# Reading the interface between a minibinder and LAMTOR3

The surface we are looking at is an exposed strand edge, flanked by helices and loops, on the Ragulator complex protein LAMTOR3 from Amphipoda. An 81-residue minibinder covers it.

Target sequence: MSMRKYVQSLLDNTPGLLAIVITDKDGVLILKVCSKDNPELSQRSSYVAPFASASDQASKLGLGRNQTIVCLYDKFQVVSMNKGNVHMHFVGVATGNTGDFLTMDSQLEPIMPSLEELVNVVRSQGDVL

Starting binder: NSFDLPGPQVMIFIGEDKDGKAVFVIQNDDGELISVDAEEFLKYLKRKSKSLKIQVYNALKASKKTSPETLKAVEESIKNS

Everything you will see, structure and outcome alike, is calculated by a model that judges predicted interfaces, with nothing measured.

At the outset, the binder's first strand pairs through backbone hydrogen bonds with target T68, V70 and L72. Its second helix lies against target L72, A94 and T98, and its N-terminal loop reaches target R44. All mutations are in the binder, and each mutant is built on and compared with the best design so far, the incumbent.

## 1. Position 52

We begin with L to G at position 52, and the mutant ranks lower. This leucine, in the second helix, rests against target L72. With glycine, the model cannot place the binder with any certainty. Glycine has no side chain and favors helices poorly, so the cost may lie in packing, helix stability or both.

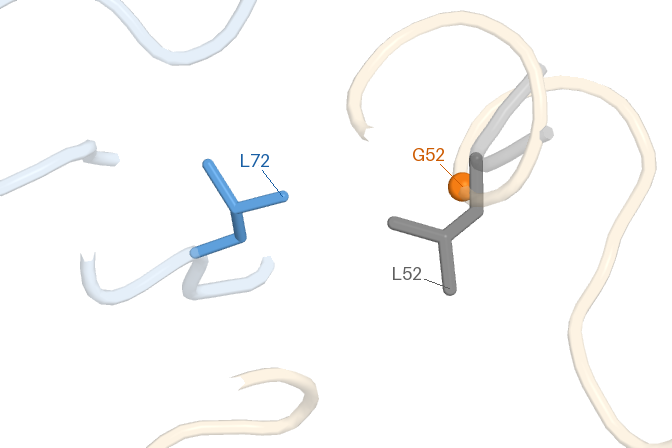
L to G at position 52 beside target L72, with the old side chain gray, the new one orange and target residues blue. In every panel, a dashed line is a polar contact in that particular model; the discussion ignores those that don't recur across predictions.

## 2. Position 1

N to D at position 1 leaves the ranking about where it was. The asparagine only grazes target Q43, and the aspartate finds no lasting partner. A chain end this loosely engaged can plausibly take a charge at little cost.

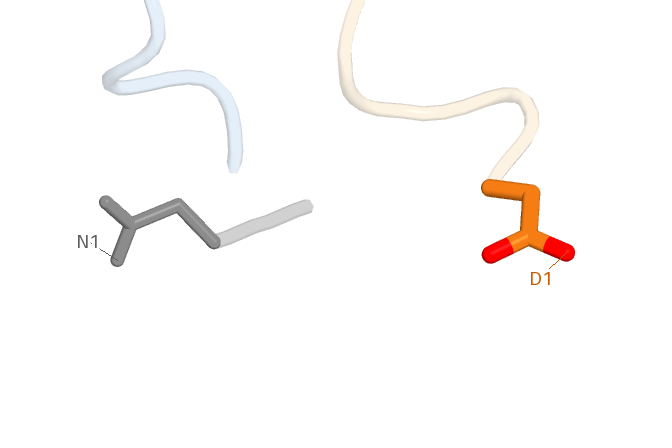
N to D at position 1, with the old binder laid onto the new pose and no target residue near enough to draw.

## 3. Positions 11 and 16

M to L at position 11, with E to Q at position 16, gives a comparable predicted binder. Both sit in the first strand. Leucine covers target I69 and C71 as methionine does, a natural hydrophobic exchange. Glutamine loses the glutamate's backbone bond to target L63 and its contact with N66, while binder D4 gains a salt bridge to target R44. Gains and losses may cancel.

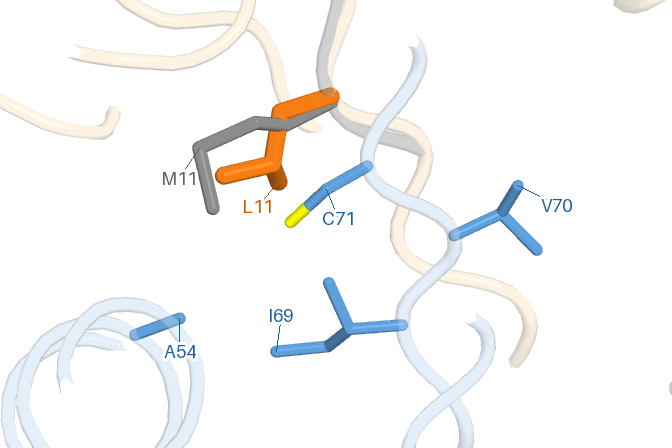
M to L at position 11, with target A54, I69, V70 and C71.

## 4. Position 2

With S to H at position 2, the ranking hardly moves. Serine, in the N-terminal loop, makes no persistent contact, and the larger histidine merely brushes target E40. Neither seems to contribute much.

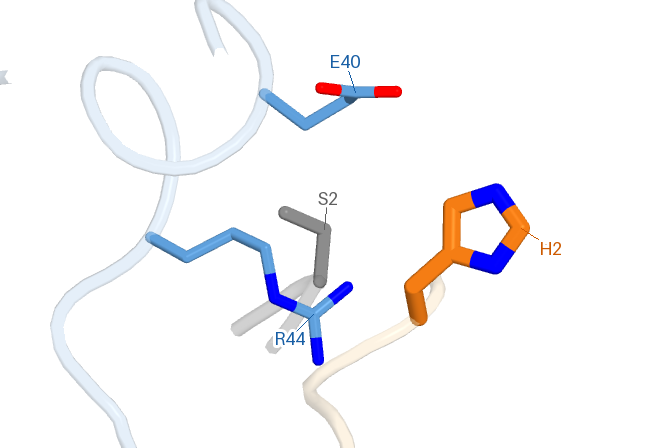
S to H at position 2 near target E40 and R44, with the old binder laid onto the new pose.

## 5. Positions 8 and 52

Next come P to R at position 8 and L to D at position 52, and this mutant ranks roughly level. Proline lies against target C71 and Y73, whereas arginine only skims L72 and Y73. Aspartate still contacts target L72, and binder Q55 gains hydrogen bonds to the backbone of target G96 and T98, perhaps compensating. So leucine is not indispensable at 52, at least in this pairing.

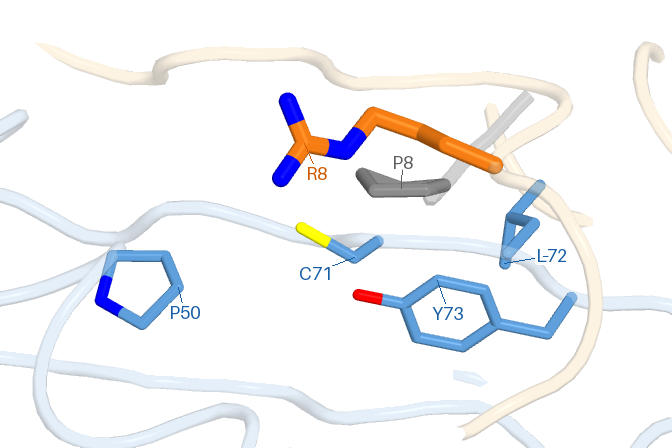
P to R at position 8, with target P50, C71, L72 and Y73.

## 6. Position 3

F to L at position 3 makes no real difference to predicted binding. The loop's phenylalanine leans on target R44, and leucine lets that contact go. Elsewhere, binder V56 settles against target L72. The ring appears dispensable here, and the starting design is still our incumbent.

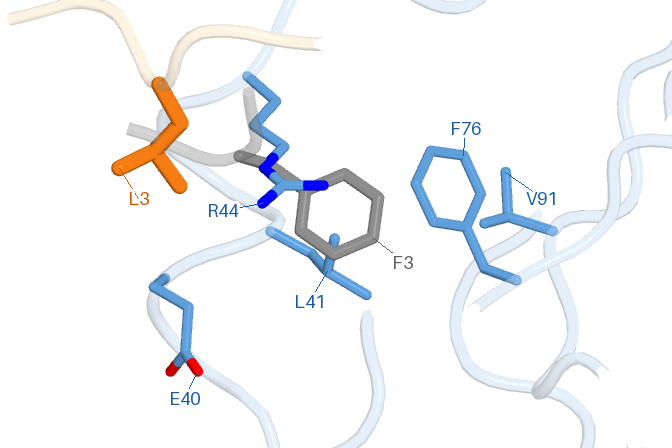
F to L at position 3, with target L41, R44, F76 and V91.

## 7. Positions 25 and 59

Now take V to L at position 25 with A to V at position 59. The mutant ranks higher. In the second strand, leucine reaches target L63, where valine has no stable contact. In the second helix, the new valine keeps alanine's contact with target T98 and adds V70.

Both mutations extend nonpolar side chains toward nonpolar surface, which probably outweighs the loss of binder Q9's hydrogen bond to target D74. We cannot divide the credit, and both go into the new incumbent.

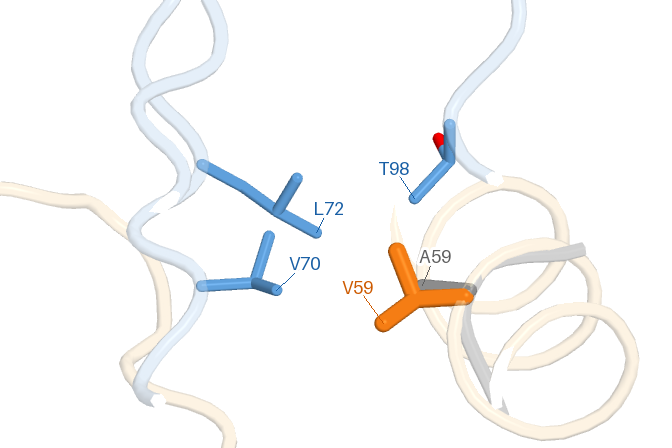
A to V at position 59, with target V70, L72 and T98.

## 8. Positions 32 and 33

E to Q at position 32 and L to E at position 33 together rank on a par with the incumbent. In this third strand, position 32 gives up only a faint touch on target Q57. L33 lies against target A54 and Q57 and bonds to Q57 through its backbone. Glutamate keeps A54 and trades Q57 for a hydrogen bond to target S53, suggesting that this partly polar patch accepts either chemistry.

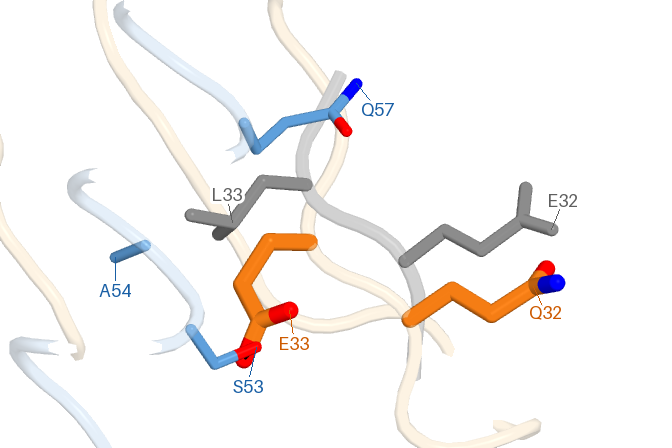
L to E at position 33 and E to Q at position 32, with target S53, A54 and Q57.

## 9. Position 12

I to F at position 12 yields a poorer predicted binder. The first strand's backbone bond to target V70 survives, but the side chain moves from target L72 to V70. Binder I14 also loses target L102, and binder A62 loses target T98. The ring may be too bulky here, nudging its neighbors away.

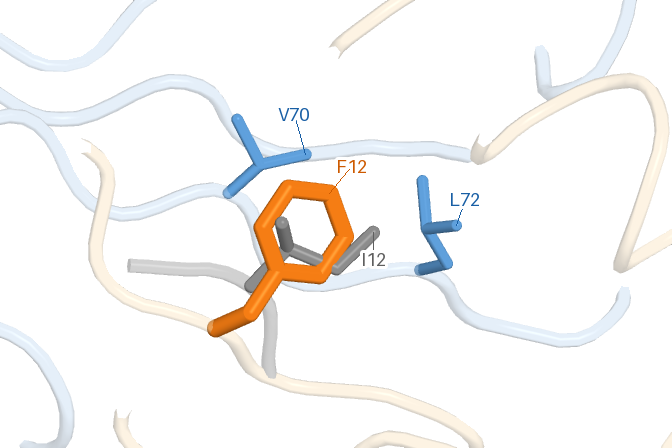
I to F at position 12, with target V70 and L72.

## 10. Position 30

The ranking is essentially unchanged by D to E at position 30. Neither acid holds on to the target from this loop, so keeping the charge and adding a carbon has little to act on.

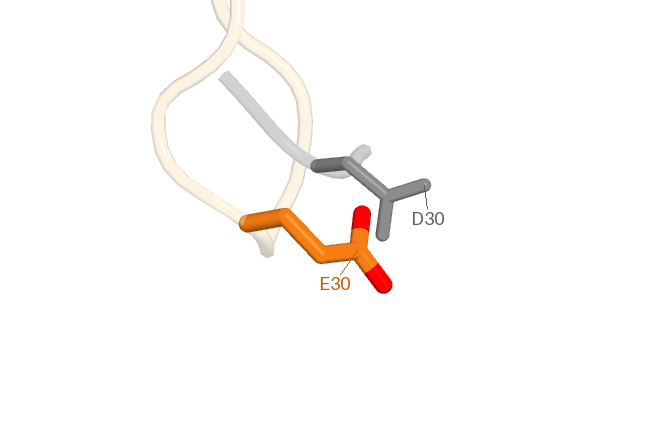
D to E at position 30, with no target residue close enough to draw.

## 11. Positions 25 and 62

Combine L to M at position 25 with A to E at position 62, and the mutant ranks lower. Methionine gives up leucine's hold on target L63 and only brushes A54, Q57 and A58. In the second helix, glutamate meets target G99, where alanine meets T98. Looser packing could be responsible, as could a charge without a partner.

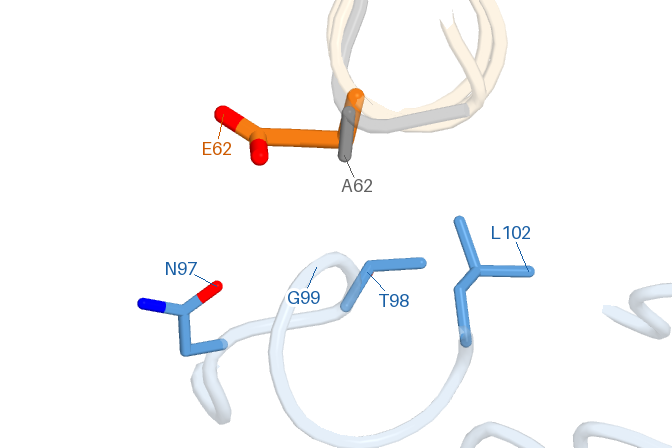
A to E at position 62, with target N97, T98, G99 and L102.

## 12. Positions 3 and 8

F to Y at position 3, paired with P to A at position 8, is a poorer predicted binder. In the incumbent, F3 sits against target L41, a contact the more polar tyrosine does not keep. Alanine preserves proline's contacts with target C71 and Y73 but may loosen the loop. Both positions tolerate other mutations in earlier mutants, so the cause remains uncertain.

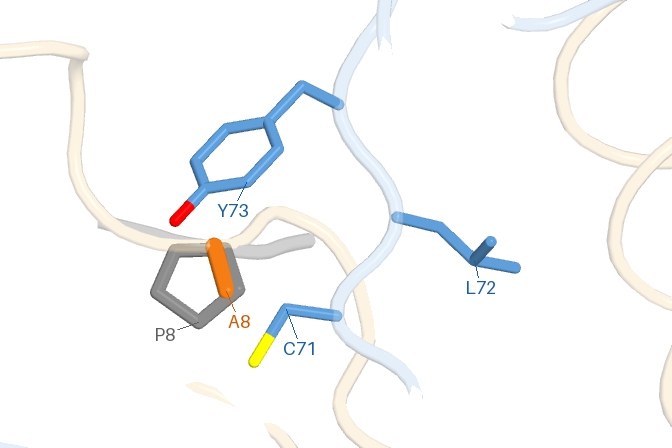
P to A at position 8, with target C71, L72 and Y73.

## 13. Positions 14 and 52

With I to K at position 14 and L to N at position 52, the mutant ranks far lower. I14, in the first strand, bonds to the backbone of target T68 and nestles against T68 and L102. Lysine loses that hold, asparagine loses leucine's light touch on target L72, and the whole binder shifts. I suspect the charge disrupts the strand's nonpolar packing, since position 52 accepts aspartate in mutant 5, but neither mutation is tested alone.

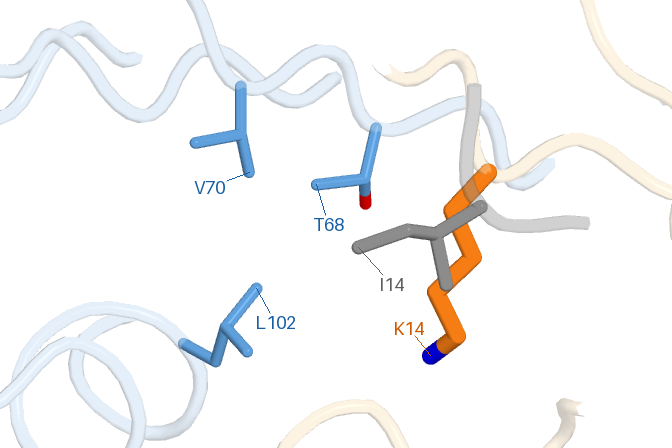
I to K at position 14, with target T68, V70 and L102.

## 14. Position 13

F to W at position 13 ranks much the same as the incumbent. From the first strand, tryptophan retains phenylalanine's contacts with target L63, Q67 and I69 and adds A58. There seems to be room for a larger ring, but no reward for it.

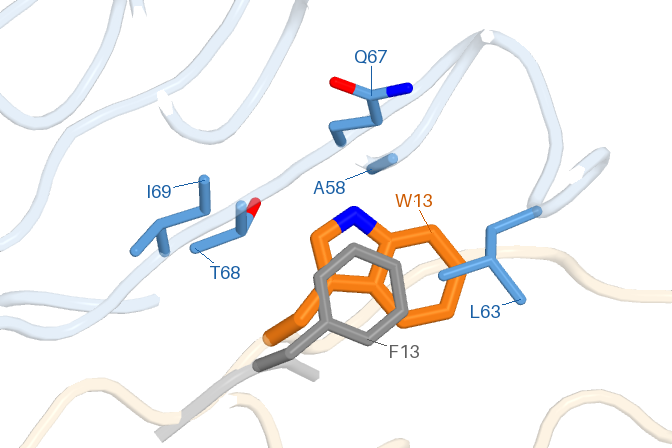
F to W at position 13, with target A58, L63, Q67 and I69.

## 15. Positions 7 and 56

G to S at position 7 and V to P at position 56 produce a mutant that ranks lower. In the loop, serine grazes target Y73 just as glycine does. Proline loses valine's slight contact with target L72 and, lacking a backbone NH, may distort the second helix. That would fit binder V59 leaving target V70 and binder I14 losing its packing on target T68 and L102, though serine could also contribute.

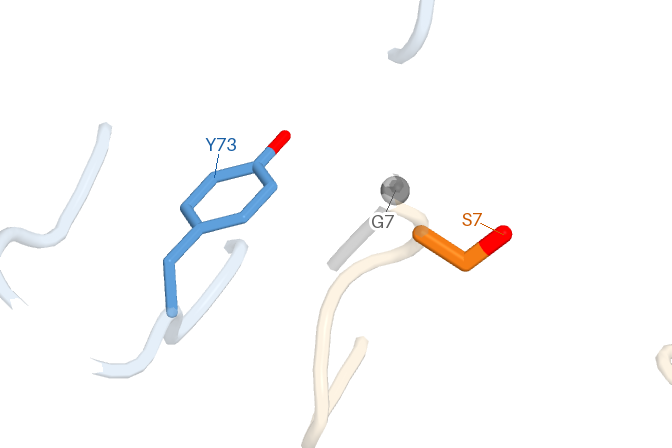
G to S at position 7, beside target Y73.

## 16. Position 55

Q to R at position 55 gives a better predicted binder. From the second helix, glutamine only just reaches target L72 and Y73. Arginine lies along target L72 and A94 and hydrogen-bonds to the backbone of Y73 and F76. Its long stem suits nonpolar surface and its tip suits carbonyl oxygens, which likely explains the gain, even as binder I14 loses target L102. R55 joins the incumbent.

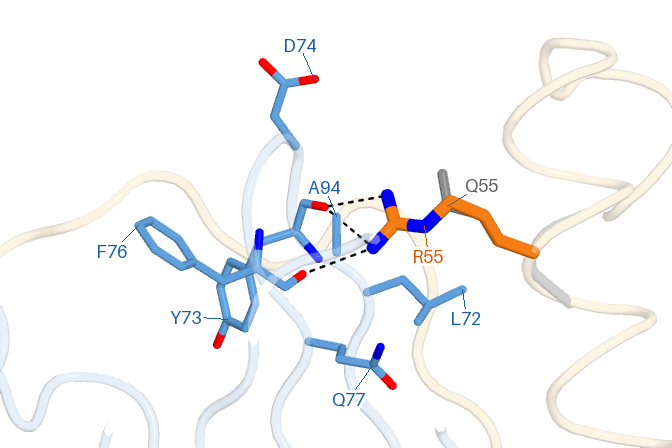
Q to R at position 55, with target L72, Y73, F76 and A94.

## 17. Positions 5 and 13

L to F at position 5, together with F to A at position 13, ranks higher. Leucine barely reaches target R44 and S46, and the new loop phenylalanine has no consistent contact. Alanine surrenders the old ring's packing on target A58, L63 and I69. These local losses do not explain the result.

Elsewhere, binder F3 gains target L41, Y47 and Y73, while binder Q9, I12 and I14 shed some contacts. The loop may be settling more favorably, but we cannot credit either mutation alone. Both are kept.

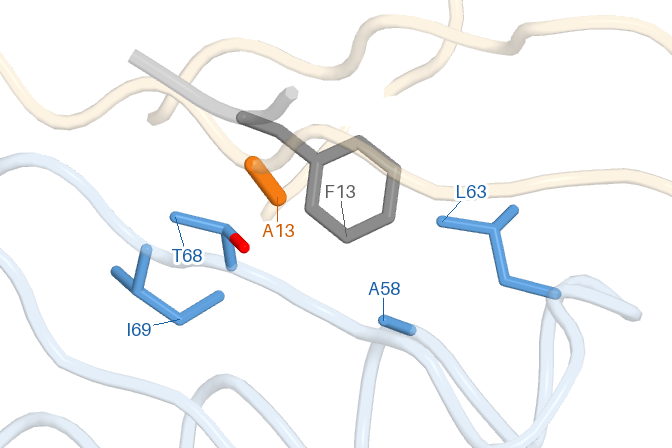
F to A at position 13, with target A58, L63, T68 and I69.

## What this surface wants

The best design carries F5, A13, L25, R55 and V59. It ranks far higher than the start, and its interface is predicted with confidence.

Final binder: NSFDFPGPQVMIAIGEDKDGKAVFLIQNDDGELISVDAEEFLKYLKRKSKSLKIRVYNVLKASKKTSPETLKAVEESIKNS

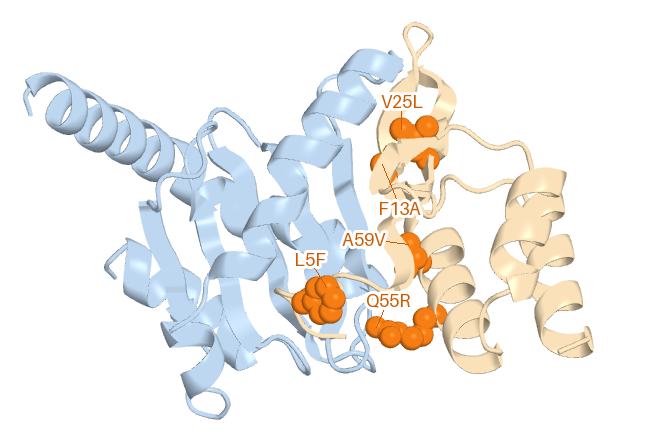
The final complex, with the target pale blue, the binder pale orange and side chains that differ from the start as orange spheres.

The predictions favor keeping the strand pairing, with binder Q9, V10, I12 and I14 bonded to the backbone of target L72, V70 and T68. Around it they favor moderately sized hydrophobic side chains: isoleucine at 12 and 14, methionine or leucine at 11 over target I69 and C71, and the pairing of leucine at 25 against target L63 with valine at 59 against target V70 and T98. Position 13 does not require a ring.

At 55 they favor arginine, the clearest single gain, combining packing with hydrogen bonds to the target backbone. Binder F3 ends up among target L41, Y47, Y73 and F76, although its own contribution is unresolved. Positions 1, 2 and 30 appear indifferent to the mutations tried.

The predictions argue against phenylalanine at 12 and glycine at 52. More tentatively, because each comes with a second mutation, they discourage lysine at 14, glutamate at 62 and proline at 56.